# Shaping an antibody interface on the helices of YybR

A protein surface that mixes hydrocarbon with charge asks two things of a binder: to cover the nonpolar patches closely, and to offer partners to the polar groups it takes out of water. The largely helical site on YybR, a putative HTH-type transcriptional regulator, posed this problem for an antibody Fv. All structures were computed, and the binding changes came from a model judging those predicted interfaces, not from measurement.

Target: MTNEKRPPWNPYLATCPTRQVLDCVADKWAVLIIGLLLGGPRRFGELRRDIEGVSQKMLTQTLRSLERDGIIDRKVFASVPPKVEYSLSTLGESLATALDELRLWAEKNIEDVLRNRELYDGASDRQE

Starting design: VH: QVQLVQSGAELKKPGASVKLSCKASGYPNNFFYISWVKQATGQGLEWIGEIYMLTDATYYNEKFKGRATLTADKSTSTAYMELRSLRSEDSAVYFCARFNYWTGETIWGTGTTVTVSS VL: DIQMTQSPSSLSASVGDRVTITCKASDHIYKSLAWYQQKPGQAPRLLISGASKLQTGVPSRFSGSGTGKDYTLTISSLQPEDFATYYCQQHFRPPRTFGGGTKVEIK

Backbone model:
């Protein structure tokens, strides 16, 4: 028996639940939706307008995935006409804390990253 | 509804301190910055500093470092700026502004007038 | 620190004119730039974020462009309500510095 050599879940296994969550936050549409919802509840049209390049199909699919995982809430208000809003759930806000730490790292380090990129690109015709 | 409510006008003598408040009503969370901006009469906008409401992390314009102190009360979603050792050139309108890194949105308060005179 | 140089400092134009205002950053700001409109006695109003993203409720005659260090605000057909002072601000890194402003006067 080799079960004690590997934990029950391992992100280097394709079936690992942790990998499936990581795949969610690696989706650029999911990250952008979460970021906009940190500014408060939004309607579908507002999200579509504010996320450049997203198709209606991709936005719908991503919102469904986030709702399925409990990261966002979809609320229907009984008005005329009906109003639908998306907002972060409590789970969604806890995930946003992790994303915001990544953003803070990026803000602190992006100048160095971009400088290194420029140096790399400027050396692209270098001798071997 | 999202709005920034700033404290009322202040009349101070040179050498005094002033503490201004900025309440971020209607925001569902603390994932935003409150920036403070000075505008003297007939002058441009001058960035004083910012506080991240989630972490209380602060950054100051060097010109105001040592005289300005930014604090926050997360339970009331209120940011404060204290400006010490007031001089006549500190007479200005002081704005707070909410900056959301993720959206690029900036929402401004209506400003607080501080007058420093003998 | 990143300095923002805004030009011109003032201009006069007629209703219907095309107006351009420029901001030059002392370092690359990667489109992390906002444009504000301010009328006398009022708080600034955000017009454009991210160099080119027009804010909700801002008339489409306003547009922003630029990359690297050089950024432009354009008013395609100046209206009487557009007389104001305009400011740019970089958000790339603290201190989040402003341009010196451009006062637009209607003839």
């Amino acid at each position: 028996m080799t079960n004690e050599k590997r934990p029950p879940w391992n992100p280097y296994l394709a079936t690992c639940p942790t990998r499936q969550v990581l795949d969610c936050v690696a989706d650029k549409w999911a990250v952008l939706i979460i970021g906009l919802l940190l500014g408060g509840p939004r309607r579908f049209g507002e999200l579509r307008r504010d996320i450049e390049g997203v198709s209606q199909k991709m936005l719908t699919q991503t919102l469904r995935s986030l709702e399925r995982d409990g990261i966002i809430d979809r609320k229907v208000f009984a008005s005329v006409p009906p109003k639908v809003e998306y907002s972060l759930s409590t789970l969604g806000e806890s995930l946003a804390t992790a994303l915001d730490e990544l953003r803070l790292w990026a803000e602190k380090n992006i100048e160095d990253v971009l400088r290194n990129r420029e140096l790399y690109d400027g050396a692209s015709d270098r001798q071997e | 509804q999202v709005q920034l409510v700033q404290s009322g006008a202040e009349l101070k003598k040179p050498g005094a301190s002033v503490k201004l408040s900025c309440k971020a009503s209607g925001y569902p969370n603390n994932f935003f910055y409150i920036s403070w901006v000075k505008q003297a009469t007939g002058q441009g906008l001058e960035w004083i500093g910012e506080i991240y409401m989630l972490t209380d992390a602060t950054y100051y314009n060097e010109k105001f470092k040592g005289r300005a102190t930014l604090t926050a009360d997360k339970s009331t979603s209120t940011a404060y700026m204290e400006l010490r050792s007031l001089r006549s050139e500190d007479s200005a309108v002081y704005f707070c502004a909410r900056f959301n890194y993720w959206t690029g949105e900036t929402i401004w308060g209506t400003g607080t007038t501080v007058t420093v005179s003998s | 620190d990143i300095q923002m140089t805004q030009s011109p400092s003032s201009l006069s134009a007629s209703v219907g004119d095309r107006v351009t205002i420029t901001c030059k950053a002392s370092d690359h700001i990667y489109k992390s730039l906002a444009w504000y409109q301010q009328k006398p006695g009022q708080a600034p109003r955000l017009l454009i974020s991210g160099a080119s993203k027009l804010q909700t409720g801002v008339p489409s005659r306003f547009s922003g462009s630029g990359t690297g260090k050089d950024y432009t605000l354009t008013i395609s057909s100046l209206q009487p309500e557009d007389f104001a002072t305009y400011y740019c601000q970089q958000h790339f890194r603290p201190p989040r510095t402003f341009g010196g402003g451009t006062k637009v006067e209607i003839k």

Numbering ran sequentially along each chain, without an antibody numbering scheme. Each substitution was made on, and compared with, the current lead, initially the starting design.

## Trial 1: heavy-chain F31W

Following F31W, the complex showed severely impaired predicted binding. Heavy-chain Phe31, in CDR-H1, had rested against target Leu38, Ala96, Thr97 and Asp100. The tryptophan variant could not be placed reliably, so its contacts were unknown. Its larger ring system may have overfilled the space.

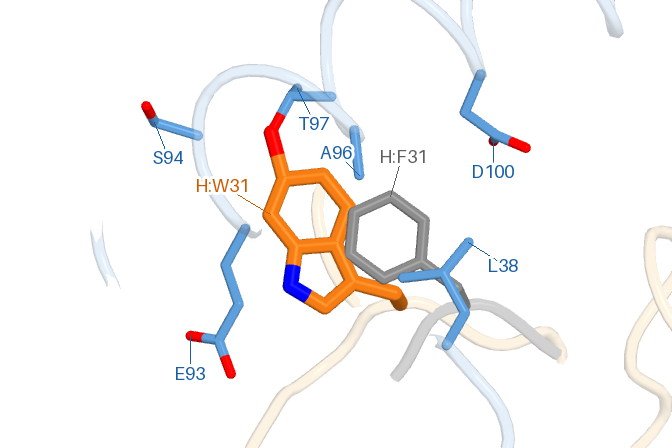
Heavy-chain F31W near target Leu38, Ala96, Thr97 and Asp100, with the old side chain gray, the new one orange and target residues blue. Only one of the repeated predictions is pictured each time, with dashes for its possible hydrogen bonds; the discussion ignores those that don't recur across predictions.

## Trial 2: heavy-chain N29Y

Against the current lead, N29Y lowered predicted affinity. Heavy-chain Asn29, also in CDR-H1, had touched target Leu38 and hydrogen-bonded to its backbone. Tyrosine gave no dependable binding geometry. A backbone partner has little freedom to move, so a compact amide probably suited it better than a long aromatic side chain.

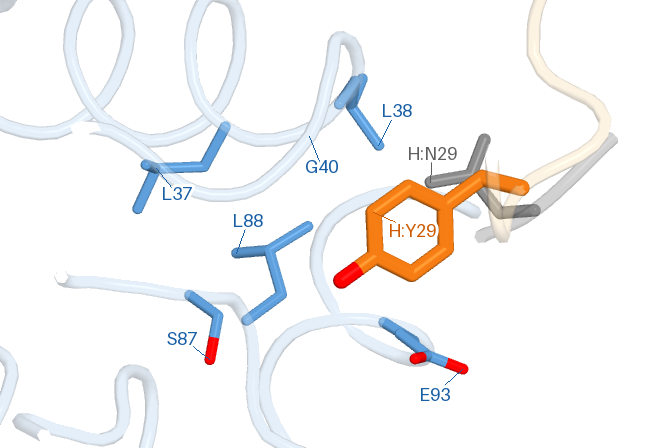
Heavy-chain N29Y near target Leu37, Leu38 and Glu93.

## Trial 3: heavy-chain L54H

Following L54H, the binder was predicted to bind more weakly. Heavy-chain Leu54, in CDR-H2, had only grazed target Asp100. Histidine is mostly uncharged at neutral pH and thus an unreliable partner for a carboxylate, but the modelled arrangement was too uncertain to explain the loss.

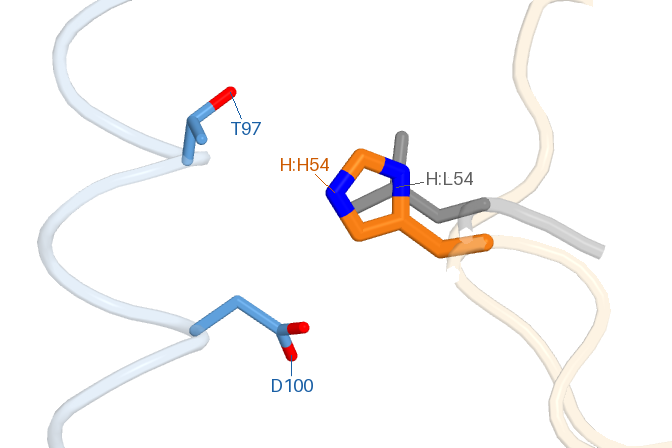
Heavy-chain L54H near target Thr97 and Asp100.

## Trial 4: heavy-chain N29W

With N29W, the modelled complex seemed much more loosely bound. The amide that had hydrogen-bonded to the backbone of target Leu38 was gone, and again no trustworthy placement emerged. Tryptophan fared worse than tyrosine had, consistent with limited room here.

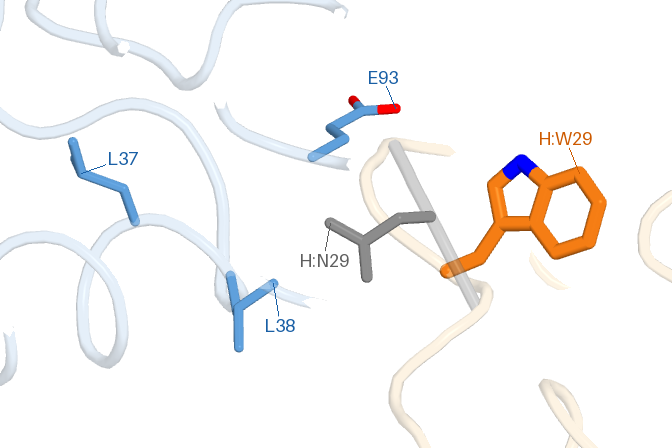
Heavy-chain N29W near target Leu37, Leu38 and Glu93.

## Trial 5: heavy-chain A57E

Predicted binding improved after A57E, and this design became the current lead. Heavy-chain Ala57, in CDR-H2, had made no consistent contact, whereas glutamate formed a salt bridge with target Lys108. Its length and negative charge plausibly recruited a new partner without sacrificing an old one. Heavy-chain Tyr27 also gained packing and a backbone hydrogen bond with target Gly39, so the bridge may not have acted alone.

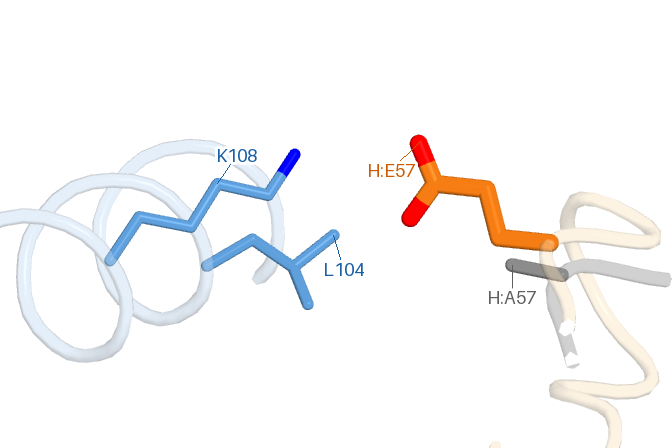
Heavy-chain A57E near target Leu104 and Lys108.

## Trial 6: heavy-chain Y33F

Following Y33F, the complex showed greatly impaired predicted binding. Heavy-chain Tyr33, in CDR-H1, had both lain against target Arg103 and hydrogen-bonded to it. The phenylalanine variant had no reliable placement. Because the two side chains differ only by a hydroxyl, the result suggested that this hydrogen bond mattered considerably.

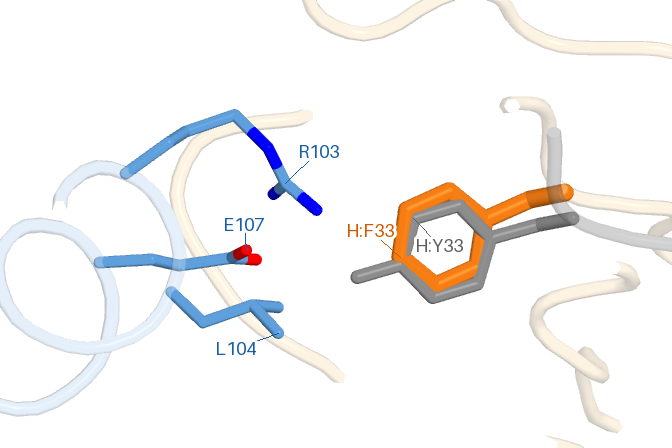
Heavy-chain Y33F near target Arg103, Leu104 and Glu107.

## Trial 7: light-chain Y30F

Relative to the current lead, Y30F left predicted affinity about level and was not kept. Light-chain Tyr30, in CDR-L1, had packed against target Leu114, and phenylalanine did likewise. A leucine side chain offers no hydrogen bond, so the ring probably sufficed. The contacts between heavy-chain Tyr27 and target Gly39 disappeared without evident cost.

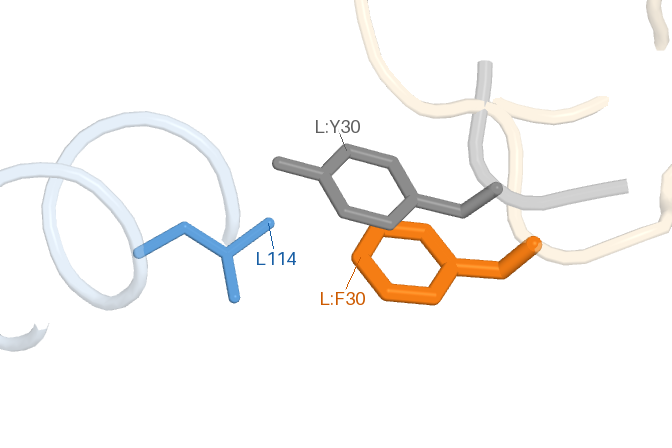
Light-chain Y30F beside target Leu114.

## Trial 8: heavy-chain F31W

Following F31W, now on the lead carrying A57E, the binder was predicted to bind far more weakly. As in trial 1, phenylalanine's fit against target Leu38, Ala96, Thr97 and Asp100 gave way to an uncertain geometry. The added glutamate had not made tryptophan tolerable.

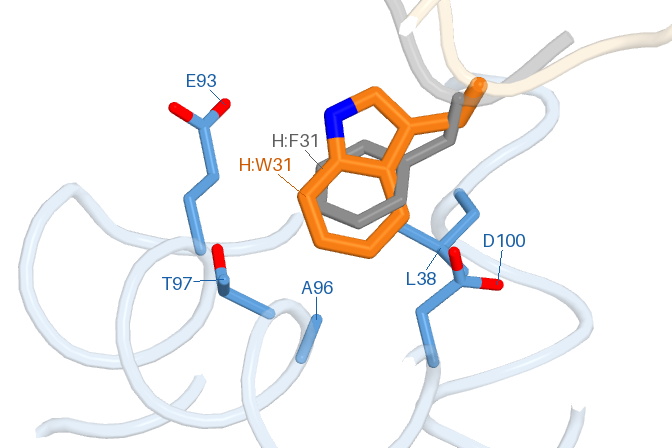
Heavy-chain F31W near target Leu38, Glu93, Ala96, Thr97 and Asp100.

## Trial 9: heavy-chain L54R

With L54R, the modelled complex seemed more tightly bound, and the substitution joined A57E in the current lead. Where leucine had scarcely reached target Asp100, arginine lay against it and formed salt bridges with both target Asp100 and Glu101. Arginine offers reach and a dependable positive charge, a combination that leucine and histidine lack, and this likely explained the gain. It came despite the loss of the heavy-chain Tyr27 contacts with target Gly39.

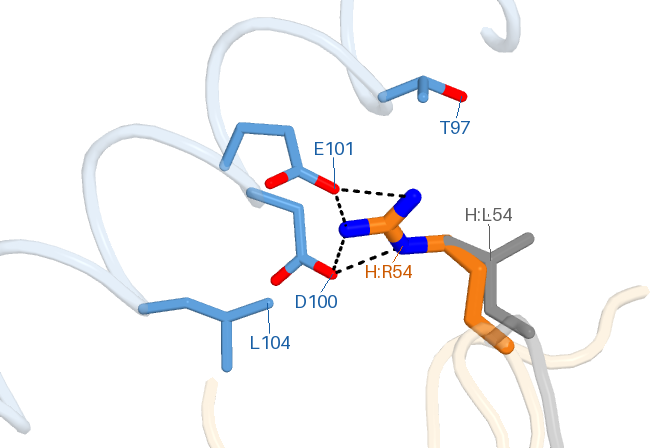
Heavy-chain L54R near target Thr97, Asp100, Glu101 and Leu104.

## Trial 10: heavy-chain F31Y

Predicted binding deteriorated after F31Y. Tyrosine preserved phenylalanine's packing on target Leu38, Ala96, Thr97 and Asp100, and added hydrogen bonds to target Thr97, including its backbone. However, heavy-chain Trp102 stopped packing against target Asp100. Together with the tryptophan results, this suggested a snug space in which even a hydroxyl could disturb the neighbors. A new hydrogen bond must also repay the cost of giving up water.

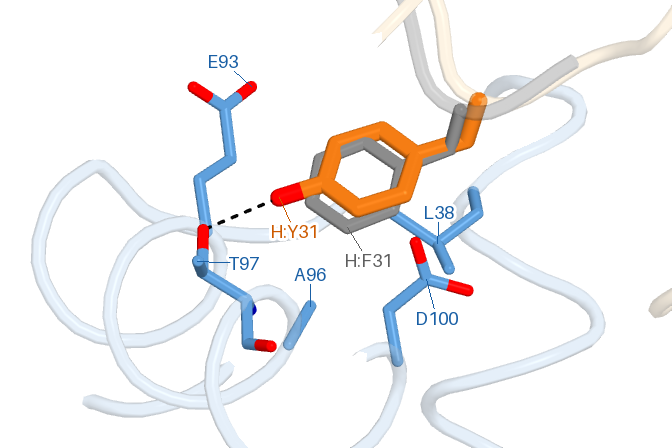
Heavy-chain F31Y near target Leu38, Ala96, Thr97 and Asp100.

## Trial 11: heavy-chain N30S

Following N30S, the complex showed essentially unchanged predicted binding, and the current lead stayed. Neither asparagine nor serine at this CDR-H1 position made lasting contact with the target. Although both sequence neighbors touched the target, this side chain apparently had little to gain or lose.

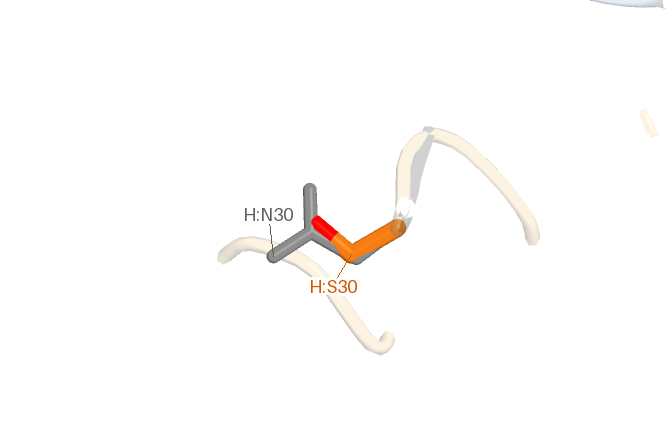
Heavy-chain N30S, with no target residue close enough to be drawn.

## Trial 12: heavy-chain Y101F

Against the current lead, Y101F kept predicted affinity near baseline and was not adopted. Heavy-chain Tyr101, in CDR-H3, had packed against target Arg103, and phenylalanine maintained that contact. The contrast with heavy-chain Tyr33 was instructive: both tyrosines met the same arginine, but only Tyr33 hydrogen-bonded to it, and only there was removing the hydroxyl costly.

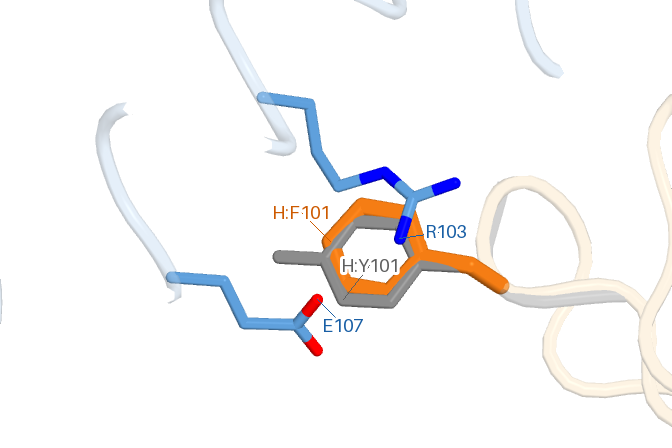
Heavy-chain Y101F near target Arg103 and Glu107.

## Trial 13: heavy-chain R54I

Following R54I, the binder was predicted to bind much more weakly. Isoleucine made no sustained target contact, forfeiting arginine's packing and its salt bridges to target Asp100 and Glu101. Heavy-chain Trp102 also lost its packing on target Asp100.

New packing appeared elsewhere but did not compensate: heavy-chain Tyr101 met target Glu107, heavy-chain Trp102 met target Val31, and light-chain Phe92 met target Glu111. The result supported the inference that this acidic patch rewarded a long, positively charged side chain.

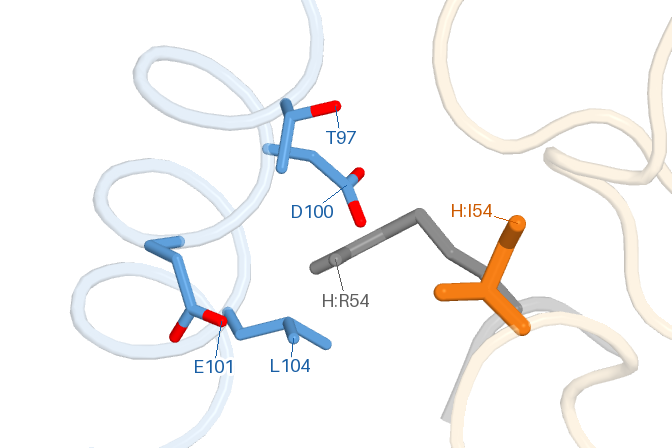
Heavy-chain R54I near target Thr97, Asp100, Glu101 and Leu104.

## Trial 14: heavy-chain N100M

With N100M, the modelled complex seemed more tightly bound, and the substitution entered the current lead alongside A57E and L54R. Heavy-chain Asn100, in CDR-H3, had only brushed target Leu38 and Gly39, whereas methionine packed against both. Glycine leaves the helix surface open, and a flexible, nonpolar side chain probably covered it and the adjacent leucine better than a short amide. Heavy-chain Trp102 also gained contact with target Val31.

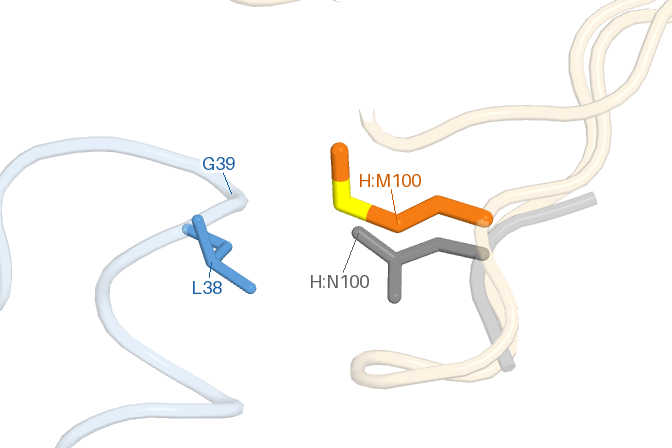
Heavy-chain N100M beside target Leu38 and Gly39.

## Trial 15: light-chain S52T

Predicted binding remained comparable after S52T, which was not retained. Light-chain Ser52, in CDR-L2, had no regular contact with the target, and threonine only skimmed target Glu52. An extra methyl group at the interface's edge apparently added little.

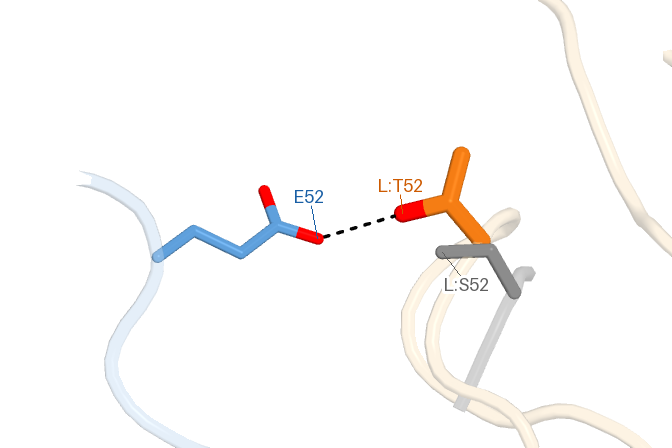
Light-chain S52T near target Glu52.

## The final design

The best design overall carried heavy-chain A57E+L54R+N100M, with the light chain unchanged. Its predicted binding was far better than that of the starting design, and its interface was modelled with confidence.

Final design: VH: QVQLVQSGAELKKPGASVKLSCKASGYPNNFFYISWVKQATGQGLEWIGEIYMRTDETYYNEKFKGRATLTADKSTSTAYMELRSLRSEDSAVYFCARFMYWTGETIWGTGTTVTVSS VL: DIQMTQSPSSLSASVGDRVTITCKASDHIYKSLAWYQQKPGQAPRLLISGASKLQTGVPSRFSGSGTGKDYTLTISSLQPEDFATYYCQQHFRPPRTFGGGTKVEIK

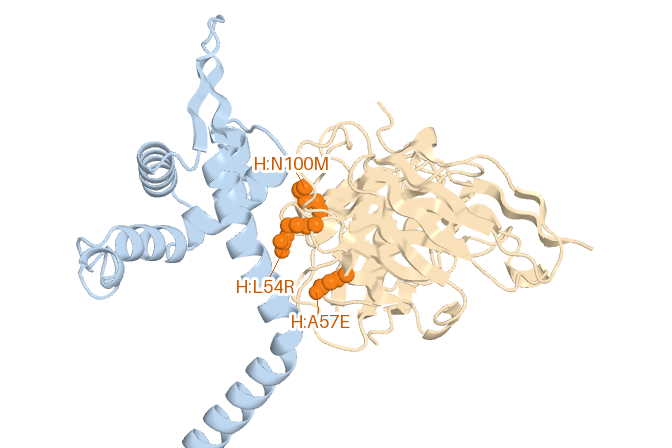
The whole final complex, with the target pale blue, the binder pale orange and the side chains that differ from the start shown as orange spheres.

## What this target wants from a binder

The predictions favored a closely fitted aromatic center. Heavy-chain Phe31 suited the surface around target Leu38, Ala96 and Thr97, while heavy-chain Tyr33 appeared to need its hydroxyl for target Arg103. At heavy-chain 101 and light-chain 30, either tyrosine or phenylalanine served.

Around that center, the predictions favored lengthening side chains that had made little contact, with chemistry matched to the surface opposite. That meant arginine at heavy-chain 54 for target Asp100 and Glu101, glutamate at heavy-chain 57 for target Lys108, and methionine at heavy-chain 100 for target Leu38 and Gly39.

Other contacts were prominent in the model but never tested by substitution. Heavy-chain Trp102 packed from target Val31, Gly35 and Leu38 across to Leu99, Asp100 and Arg103, and heavy-chain Tyr52 hydrogen-bonded to the last two. Salt bridges joined heavy-chain Glu105 to target Arg42, light-chain Lys53 to target Asp50, and light-chain Arg93 to target Glu111.

The predictions disfavored replacing the compact, backbone-bonding heavy-chain Asn29 with a large aromatic, enlarging heavy-chain Phe31, removing the hydroxyl of heavy-chain Tyr33, and facing the target's acidic pair with a shorter, neutral side chain at heavy-chain 54.